# Mutations in an antibody Fv modelled against a MaoC-like protein

The starting design is an antibody Fv that sits across the lysine-rich strands and adjoining loops of a bacterial MaoC-like domain-containing protein. Every structure and binding effect described here is a computed prediction, not a measurement.

Target: MKLDLKQLVMYAGASQDFNEIHYNFDVAKKAGFSRPIVHGMLTMALCIKEALKNLNAKPQDIKKVKARFINPILLEEDINFEIKEESPDKKIVIVICKKENGETATECKVELK

Starting design: VH: DVQLKQSGPGLVQPSQSLSITCTVSGFSLTEYAVHWVRQSPGKGLEWLGVIWSDGSTNYNAAFISRLTISKDNSKSQVFFKMNSLQANDTGIYYCGRERYFGAITYWGQGTSVTVSS VL: DIQMTQTTSSLSASLGDRVTISCRASQDIDNYLNWYQQKPDGTVKLLIYYAKYLQSGVPSRFSGSGSGTDYSLTISNLEQEDIATYFCQQDDESPETFGGGTKLEIK

Backbone model:
């Protein structure tokens, strides 16, 4: 999947995280990126959505979520989600967001009640 | 097969530095975190710190002033350096690969370190 | 820091016995509790993660239980290869902390 500039701007408004690296090309370039980078919390939300789909669960079933932000995701970069691990009772899932180059962007652990 | 092999000196003089190299195989340092744990007669098992897949570190506050963990991803090596060793730093030092979020699944063989005067 | 207490430092048992090793946390750790086996030669292995899940390759005679602050490792049908020191460890909060260990011997 890809995230476009409209989605990043809308998420900045929704989250109140207005760090300009997420939508200002000049700020991103000064920070060493070719284009704006995706908010970590937006990536985490997408990992949670994938976990709930895999578990056939609803947001209110979530007990705990942990995320580790490893590599930034560029605007319009292709990303995919992999279920790396699932507990035998299906109460814990590890979702990995990967970039097209094979690098891990985000590791996410979702635990159900 | 996942392996972590440790090298480094076994005998260290007081106030000297300890350096241990953990050479890993069967996994990439760009995908897994590596932890360091020691076992001493006085304190048992103590977590010392971690180096994450992105190269950032987190140290136990008790050791932060004298501990440096670094790595070379292309050589599959993690480097542990602790300065200003004292007698109570005598023990066995382990590196270990994290299971995603927490548990240390695979451990190195340990490096026995004696600090003698 | 979360303190982990294993009140039994040494335990002696016979082959075929069922033994239980206890671990107490100084606060609720929400099942973020792992068990490790350290053999006499210093080799360390993960046995149980998240209080109750068996690590791949670990014999089914090992099991973990508990919640909140009180956790247990149970070894059913004790075998000679189970001579080791057993450590609990919490990974709920940094720094991760370990219990003092329980040394298991065959009498």
């Amino acid at each position: 999947m890809k995230l476009d500039l409209k989605q990043l701007v809308m998420y900045a408004g929704a989250s109140q995280d207005f760090n300009e690296i997420h939508y200002n090309f000049d700020v991103a370039k000064k920070a060493g990126f070719s284009r704006p980078i995706v908010h970590g919390m937006l990536t985490m939300a997408l990992c949670i959505k994938e976990a709930l789909k895999n578990l056939n669960a609803k947001p209110q079933d979530i007990k705990k979520v942990k995320a580790r932000f490893i590599n930034p995701i560029l605007l319009e970069e292709d990303i995919n989600f992999e279920i790396k691990e699932e507990s035998p009772d299906k109460k814990i899932v590890i979702v990995i967001c990967k970039k097209e180059n094979g690098e891990t962007a985000t590791e996410c652990k979702v635990e159900l009640k | 097969d996942v392996q972590l092999k440790q090298s480094g000196p076994g005998l260290v003089q007081p106030s000297q530095s300890l350096s241990i190299t953990c050479t890993v195989s069967g996994f990439s340092l760009t995908e897994y975190a590596v932890h360091w744990v020691r076992q001493s007669p006085g304190k048992g098992l103590e977590w010392l710190g971690v180096i994450w897949s992105d190269g950032s570190t987190n140290y136990n506050a008790a050791f932060i002033s004298r501990l440096t963990i670094s790595k070379d991803n292309s050589k599959s090596q993690v480097f542990f350096k602790m300065n200003s060793l004292q007698a109570n730093d005598t023990g066995i030092y382990y590196c270990g690969r994290e299971r995603y979020f927490g548990a240390i699944t695979y451990w190195g063989q340990g490096t026995s370190v004696t600090v003698s005067s | 820091d979360i303190q982990m207490t294993q009140t039994t430092s040494s335990l002696s048992a016979s082959l075929g016995d069922r033994v239980t090793i206890s671990c107490r946390a100084s606060q609720d750790i929400d099942n973020y509790l792992n068990w490790y086996q350290q053999k006499p030669d210093g080799t360390v292995k993960l046995l149980i993660y998240y209080a109750k899940y068996l690590q791949s390759g670990v014999p089914s005679r090992f099991s973990g239980s508990g919640s909140g602050t009180d956790y247990s490792l149970t070894i059913s049908n004790l075998e000679q290869e189970d001579i080791a020191t057993y450590f609990c460890q919490q990974d709920d909060e940094s720094p991760e902390t370990f219990g003092g260990g329980t040394k298991l011997e065959i009498k």

Numbering is sequential along each chain. Binder residues are marked HC (heavy chain) or LC (light chain), and unmarked residues are the target's. HC Tyr100 and HC Phe101 of CDR-H3 lie against the strands, CDR-L2 meets the Ser87–Asp89 loop, and salt bridges flank them. Each round starts from the parent sequence, the best design so far.

## Round 1: LC Y53N

LC Tyr53, in CDR-L2, rests against Ser87, Pro88, Asp89 and Ile92 and hydrogen-bonds to Asp89. Predicted binding is greatly reduced with asparagine, and the parent stays. The variant cannot be placed reliably; asparagine is probably too short to cover this loop.

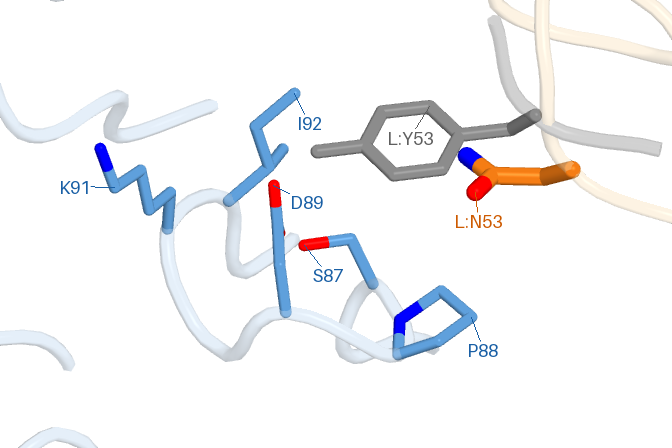
LC Y53N near Ser87, Pro88, Asp89 and Ile92, with the old side chain gray, the new one orange and target residues blue. These views use one predicted model apiece and draw its polar contacts as dashes; the text follows the consensus of the predictions, so the two can differ.

## Round 2: LC Y32F

LC Tyr32, in CDR-L1, leans on Lys66. Removing its hydroxyl is predicted to be very harmful, and the mutation is dropped. No dependable model results, but a polar tip may matter beside the lysine.

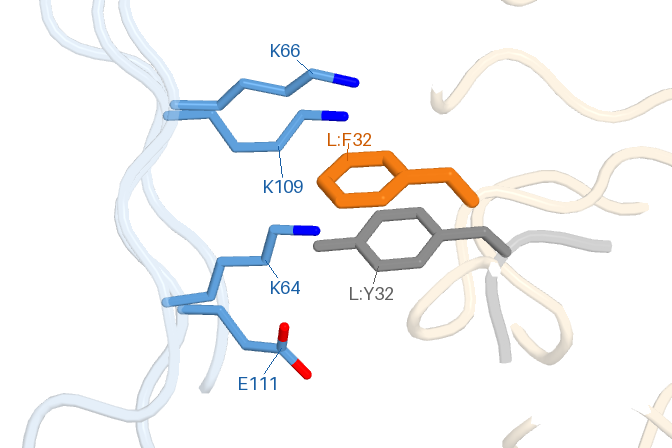
LC Y32F near Lys64, Lys66, Lys109 and Glu111.

## Round 3: HC E98Y

HC Glu98, in CDR-H3, forms a salt bridge with Arg68. Tyrosine is strongly disfavored by the calculation, so glutamate remains. The binding mode becomes uncertain, plausibly because Arg68 loses its countercharge.

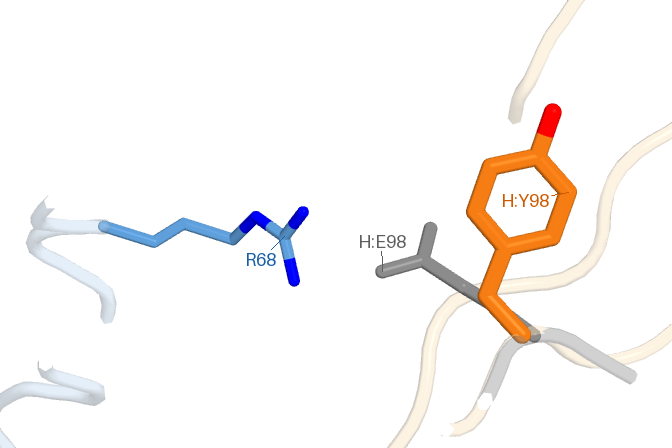
HC E98Y near Arg68, laid onto the parent's pose.

## Round 4: HC Y100I + HC F101P + LC D30S + LC K52P

HC Tyr100 contacts Lys84, Ile94, Ile96 and Glu107, while HC Phe101 spans Lys66–Arg68, Ile94 and Glu107–Lys109. LC Asp30 pairs with Lys63, and LC Lys52 with Asp89. Computed binding goes down steeply, and the set is discarded. With no trustworthy structure, blame cannot be divided among the lost rings and charges.

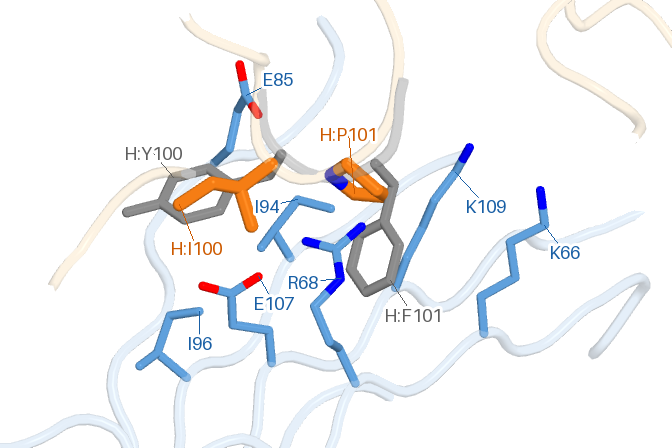
HC Y100I + HC F101P near Lys66, Arg68, Ile94, Ile96 and Glu107, laid onto the parent's pose.

## Round 5: HC A33H

HC Ala33, in CDR-H1, has no lasting contact with the target. Predicted binding is greatly improved with histidine, and this variant becomes the parent sequence. The imidazole touches and hydrogen-bonds to Glu107, apparently reaching a partner that alanine cannot.

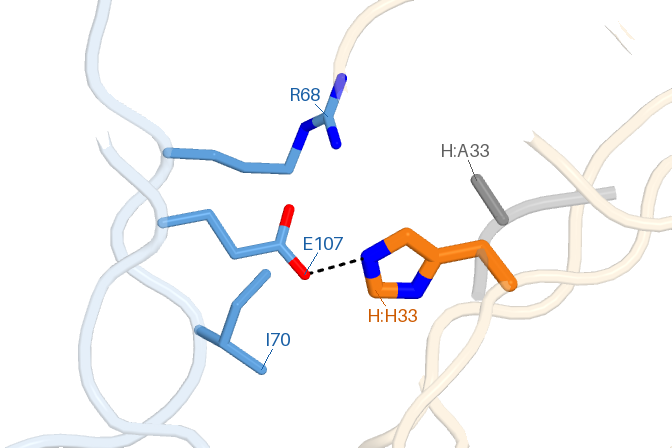
HC A33H near Arg68, Ile70 and Glu107.

## Round 6: HC F101L

HC Phe101 bridges the Lys66–Arg68 and Glu107–Lys109 stretches and reaches Ile94. The leucine variant is expected to be a weaker binder and is set aside. Although HC His33 now meets Ile70, leucine loses Lys66, Ala67 and Ile94, suggesting poorer coverage in this setting.

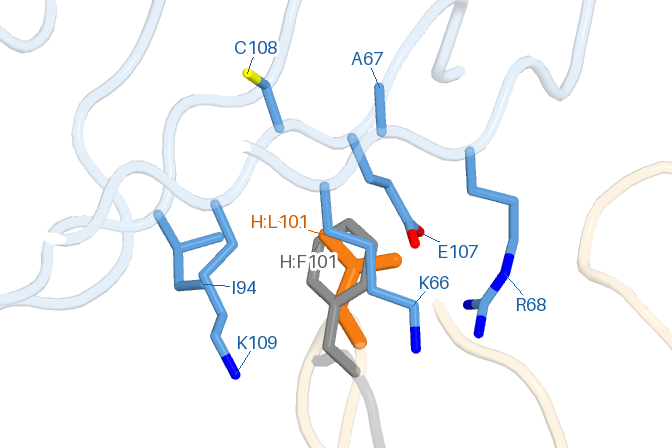
HC F101L near Lys66–Arg68, Ile94 and Glu107–Lys109.

## Round 7: HC D54S

HC Asp54, in CDR-H2, lies against Ile70. With serine, predicted binding is essentially unchanged, and the parent stands. The Ile70 contact persists, so the charge seems dispensable.

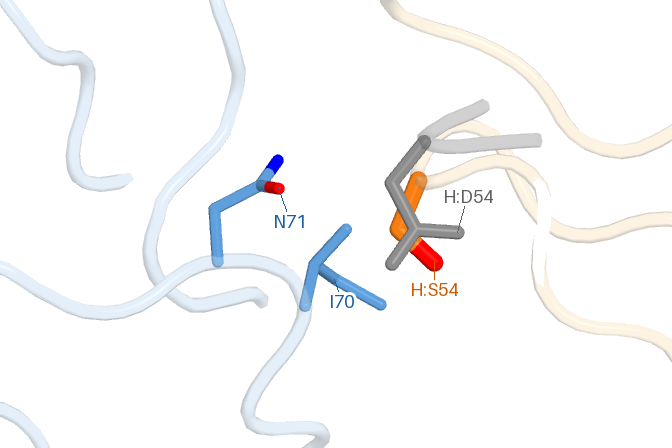
HC D54S near Ile70 and Asn71.

## Round 8: HC F101I

Isoleucine replaces the HC Phe101 ring that covers Lys66–Arg68, Ile94 and Glu107–Lys109. Computed binding goes down sharply, so phenylalanine stays. Isoleucine gains a backbone hydrogen bond to Lys109 but loses Ala67, Arg68 and Ile94. Its β-branched shape may fit this surface poorly.

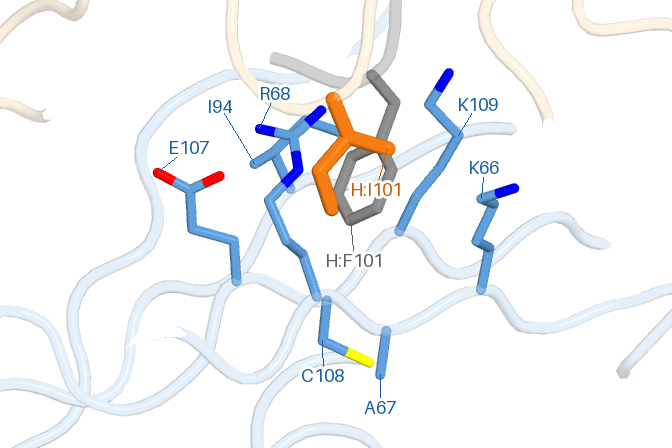
HC F101I near Lys66–Arg68, Ile94 and Glu107–Lys109.

## Round 9: HC D54N

HC Asp54, which touches Ile70, becomes asparagine. The mutation is predicted to be helpful and joins the parent sequence. Asparagine keeps the contact and hydrogen-bonds to the Ile70 backbone. That bond, seen with neither aspartate nor serine, probably explains the gain.

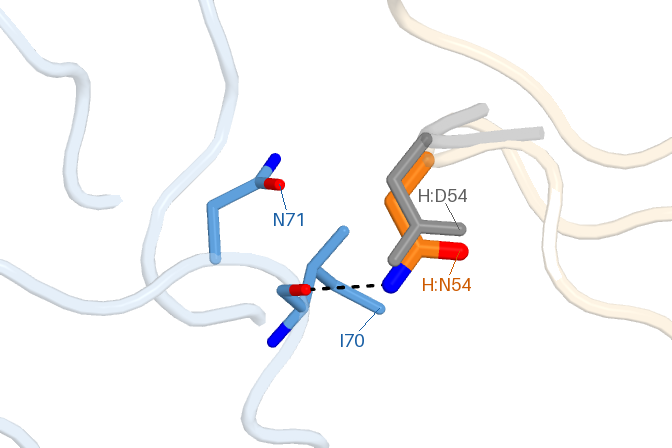
HC D54N near Ile70 and Asn71.

## Round 10: HC Y32I + HC R99M + HC Y100V + LC Y53F

HC Tyr32 grazes Lys84, HC Arg99 pairs with Glu85, HC Tyr100 covers the Ile94/Ile96 patch, and LC Tyr53 holds the Asp89 loop. The combination is strongly disfavored by the calculation and is not kept. HC Ile32 and HC Met99 make no stable contact, HC Val100 misses Lys84, and LC Phe53 loses Ile92 and the Asp89 hydrogen bond. The HC Glu31–Lys98 salt bridge also disappears. These losses likely outweigh new LC Tyr32 contacts with Lys109 and Glu111.

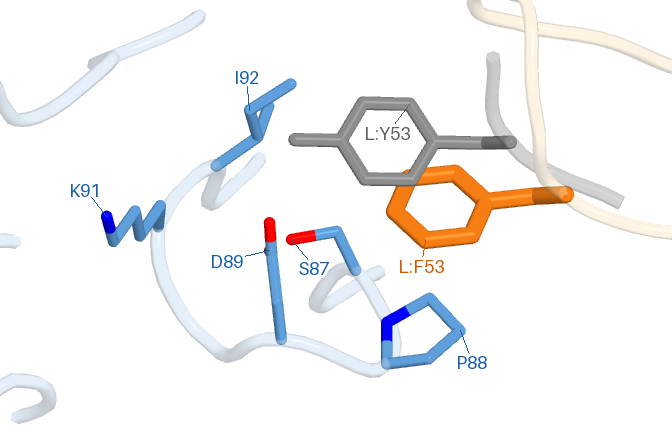
LC Y53F near Ser87, Pro88, Asp89 and Ile92.

## Round 11: HC S53T + HC F101L + LC Y32E + LC S94L

HC Ser53 brushes Ile70, and HC Phe101 covers Lys66–Arg68 and Glu107–Lys109. LC Tyr32 here hydrogen-bonds to Lys66, while LC Ser94 has no regular partner. This variant is expected to be a stronger binder, and all four mutations enter the parent sequence.

LC Glu32 forms salt bridges with Lys64, Lys66 and Lys109, and LC Asp30 engages Lys64. HC Leu101 now retains the ring's contacts and adds a backbone hydrogen bond to Lys109. The other two positions contact the target much as before. Charge complementarity is a plausible cause, though no mutation can be credited separately, and leucine alone was disfavored earlier.

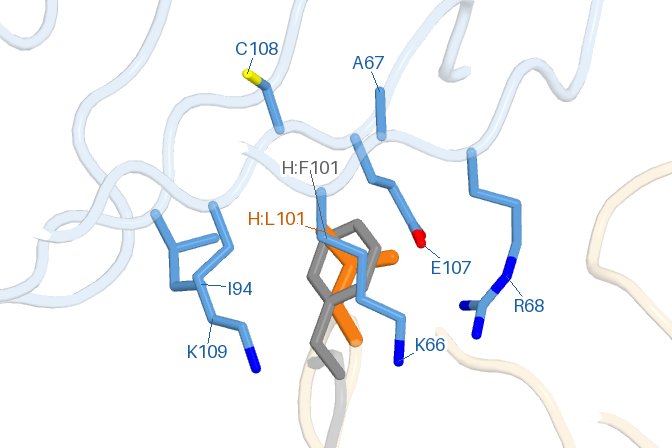
HC F101L near Lys66–Arg68, Ile94 and Glu107–Lys109.

## Round 12: HC E98V

HC Glu98 pairs with Arg68 but also lies near the like-charged Glu107. Valine is predicted to be harmful and is not adopted. It has no persistent contact, and LC Glu32 loses its Lys66 salt bridge. The attraction to Arg68 seems to outweigh any repulsion.

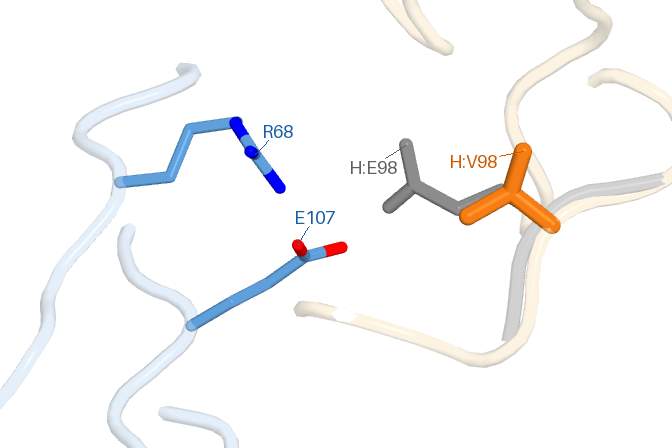
HC E98V near Arg68 and Glu107.

## Round 13: HC L101K

HC Leu101 touches Lys66–Arg68 and Glu107–Lys109 and hydrogen-bonds to Lys109 through the backbone. Lysine lowers computed binding, so leucine remains. Ala67 and the hydrogen bond are lost, and neighboring contacts rearrange. A positive charge close to Arg68 is probably unwelcome.

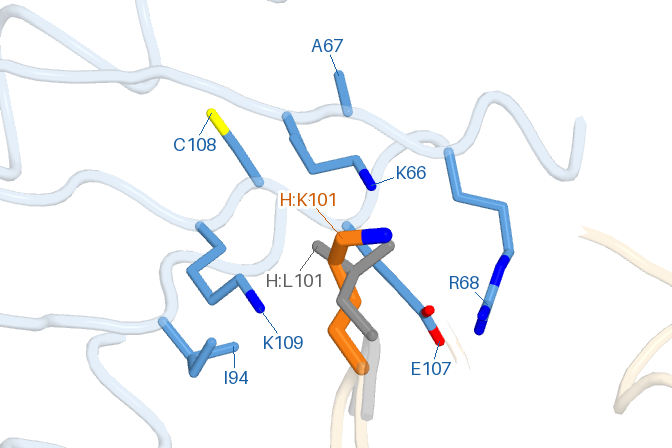
HC L101K near Lys66–Arg68, Ile94 and Glu107–Lys109.

## Round 14: HC E31Q + HC L101F + LC E32Y + LC Y53F

HC Glu31 pairs with Lys98, HC Leu101 covers the central strands, LC Glu32 engages the lysine cluster, and LC Tyr53 bonds to Asp89. Predicted binding is reduced, and the parent is retained. HC Gln31 trades its salt bridge for a hydrogen bond to the target's Gly102 backbone, and LC Tyr32 merely touches Lys66. HC Phe101 and LC Phe53 each lack their predecessor's hydrogen bond. New salt bridges from LC Asp30 and LC Asp92 apparently fail to compensate.

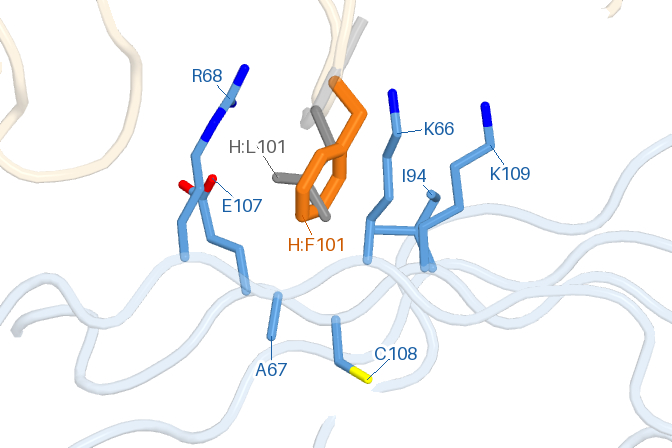
HC L101F near Lys66–Arg68, Ile94 and Glu107–Lys109.

## Round 15: LC I29Q

LC Ile29, in CDR-L1, only skims Lys64. Glutamine is predicted to be harmless but no improvement, and is not carried forward. It has no steady partner, although LC Asp30 regains Lys63. The position appears peripheral.

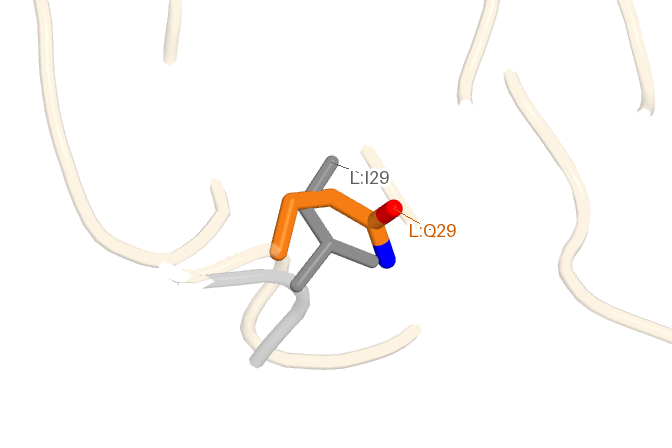
LC I29Q, with no target residue close enough to be drawn.

## Round 16: HC Y100F

HC Tyr100 lies against Lys84, Ile94, Ile96 and Glu107. Phenylalanine leaves computed binding about the same, and the parent keeps tyrosine. The same contacts remain, suggesting that the ring matters more than its hydroxyl.

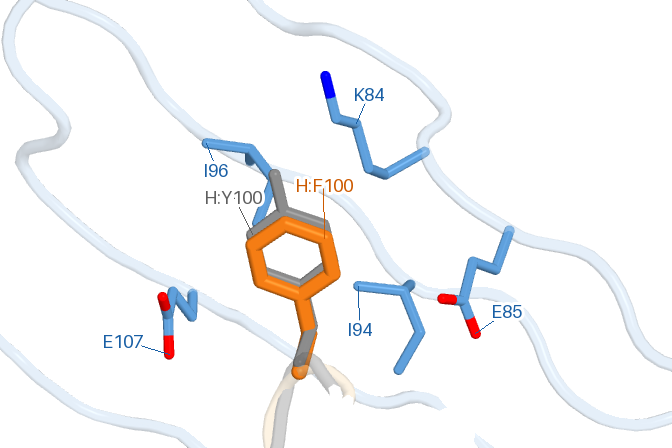
HC Y100F near Lys84, Ile94, Ile96 and Glu107.

## The final design

The best design comes from round 11 and carries HC A33H + HC S53T + HC D54N + HC F101L + LC Y32E + LC S94L. Its interface is modelled confidently, and its predicted binding is greatly improved over the start.

Final design: VH: DVQLKQSGPGLVQPSQSLSITCTVSGFSLTEYHVHWVRQSPGKGLEWLGVIWTNGSTNYNAAFISRLTISKDNSKSQVFFKMNSLQANDTGIYYCGRERYLGAITYWGQGTSVTVSS VL: DIQMTQTTSSLSASLGDRVTISCRASQDIDNELNWYQQKPDGTVKLLIYYAKYLQSGVPSRFSGSGSGTDYSLTISNLEQEDIATYFCQQDDELPETFGGGTKLEIK

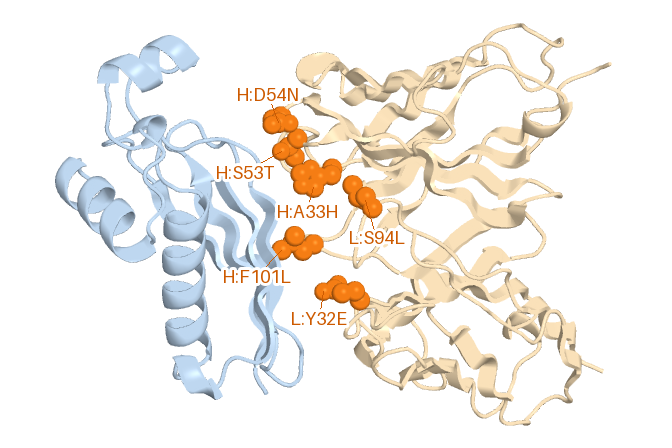
The final complex, with the target pale blue, the binder pale orange and side chains that differ from the start as orange spheres.

## What the target wants

The predictions favor a hydrophobic center surrounded by matched polar groups. At the center, they favor an aromatic ring at HC 100 over Ile94 and Ile96, and phenylalanine or, in the final setting, leucine at HC 101. Around it, they favor HC His33 for Glu107, HC Asn54 for the Ile70 backbone, HC Glu98 for Arg68, and LC Tyr53 for the Asp89 loop. LC Glu32 appears to suit Lys64, Lys66 and Lys109, although it was never tested alone. HC Glu31, HC Arg99 and LC Lys52 supply further salt bridges, likewise changed only in combinations.

The calculations argue against isoleucine or lysine at HC 101, loss of the acid at HC 98, a purely nonpolar ring at LC 32, and a short side chain at LC 53.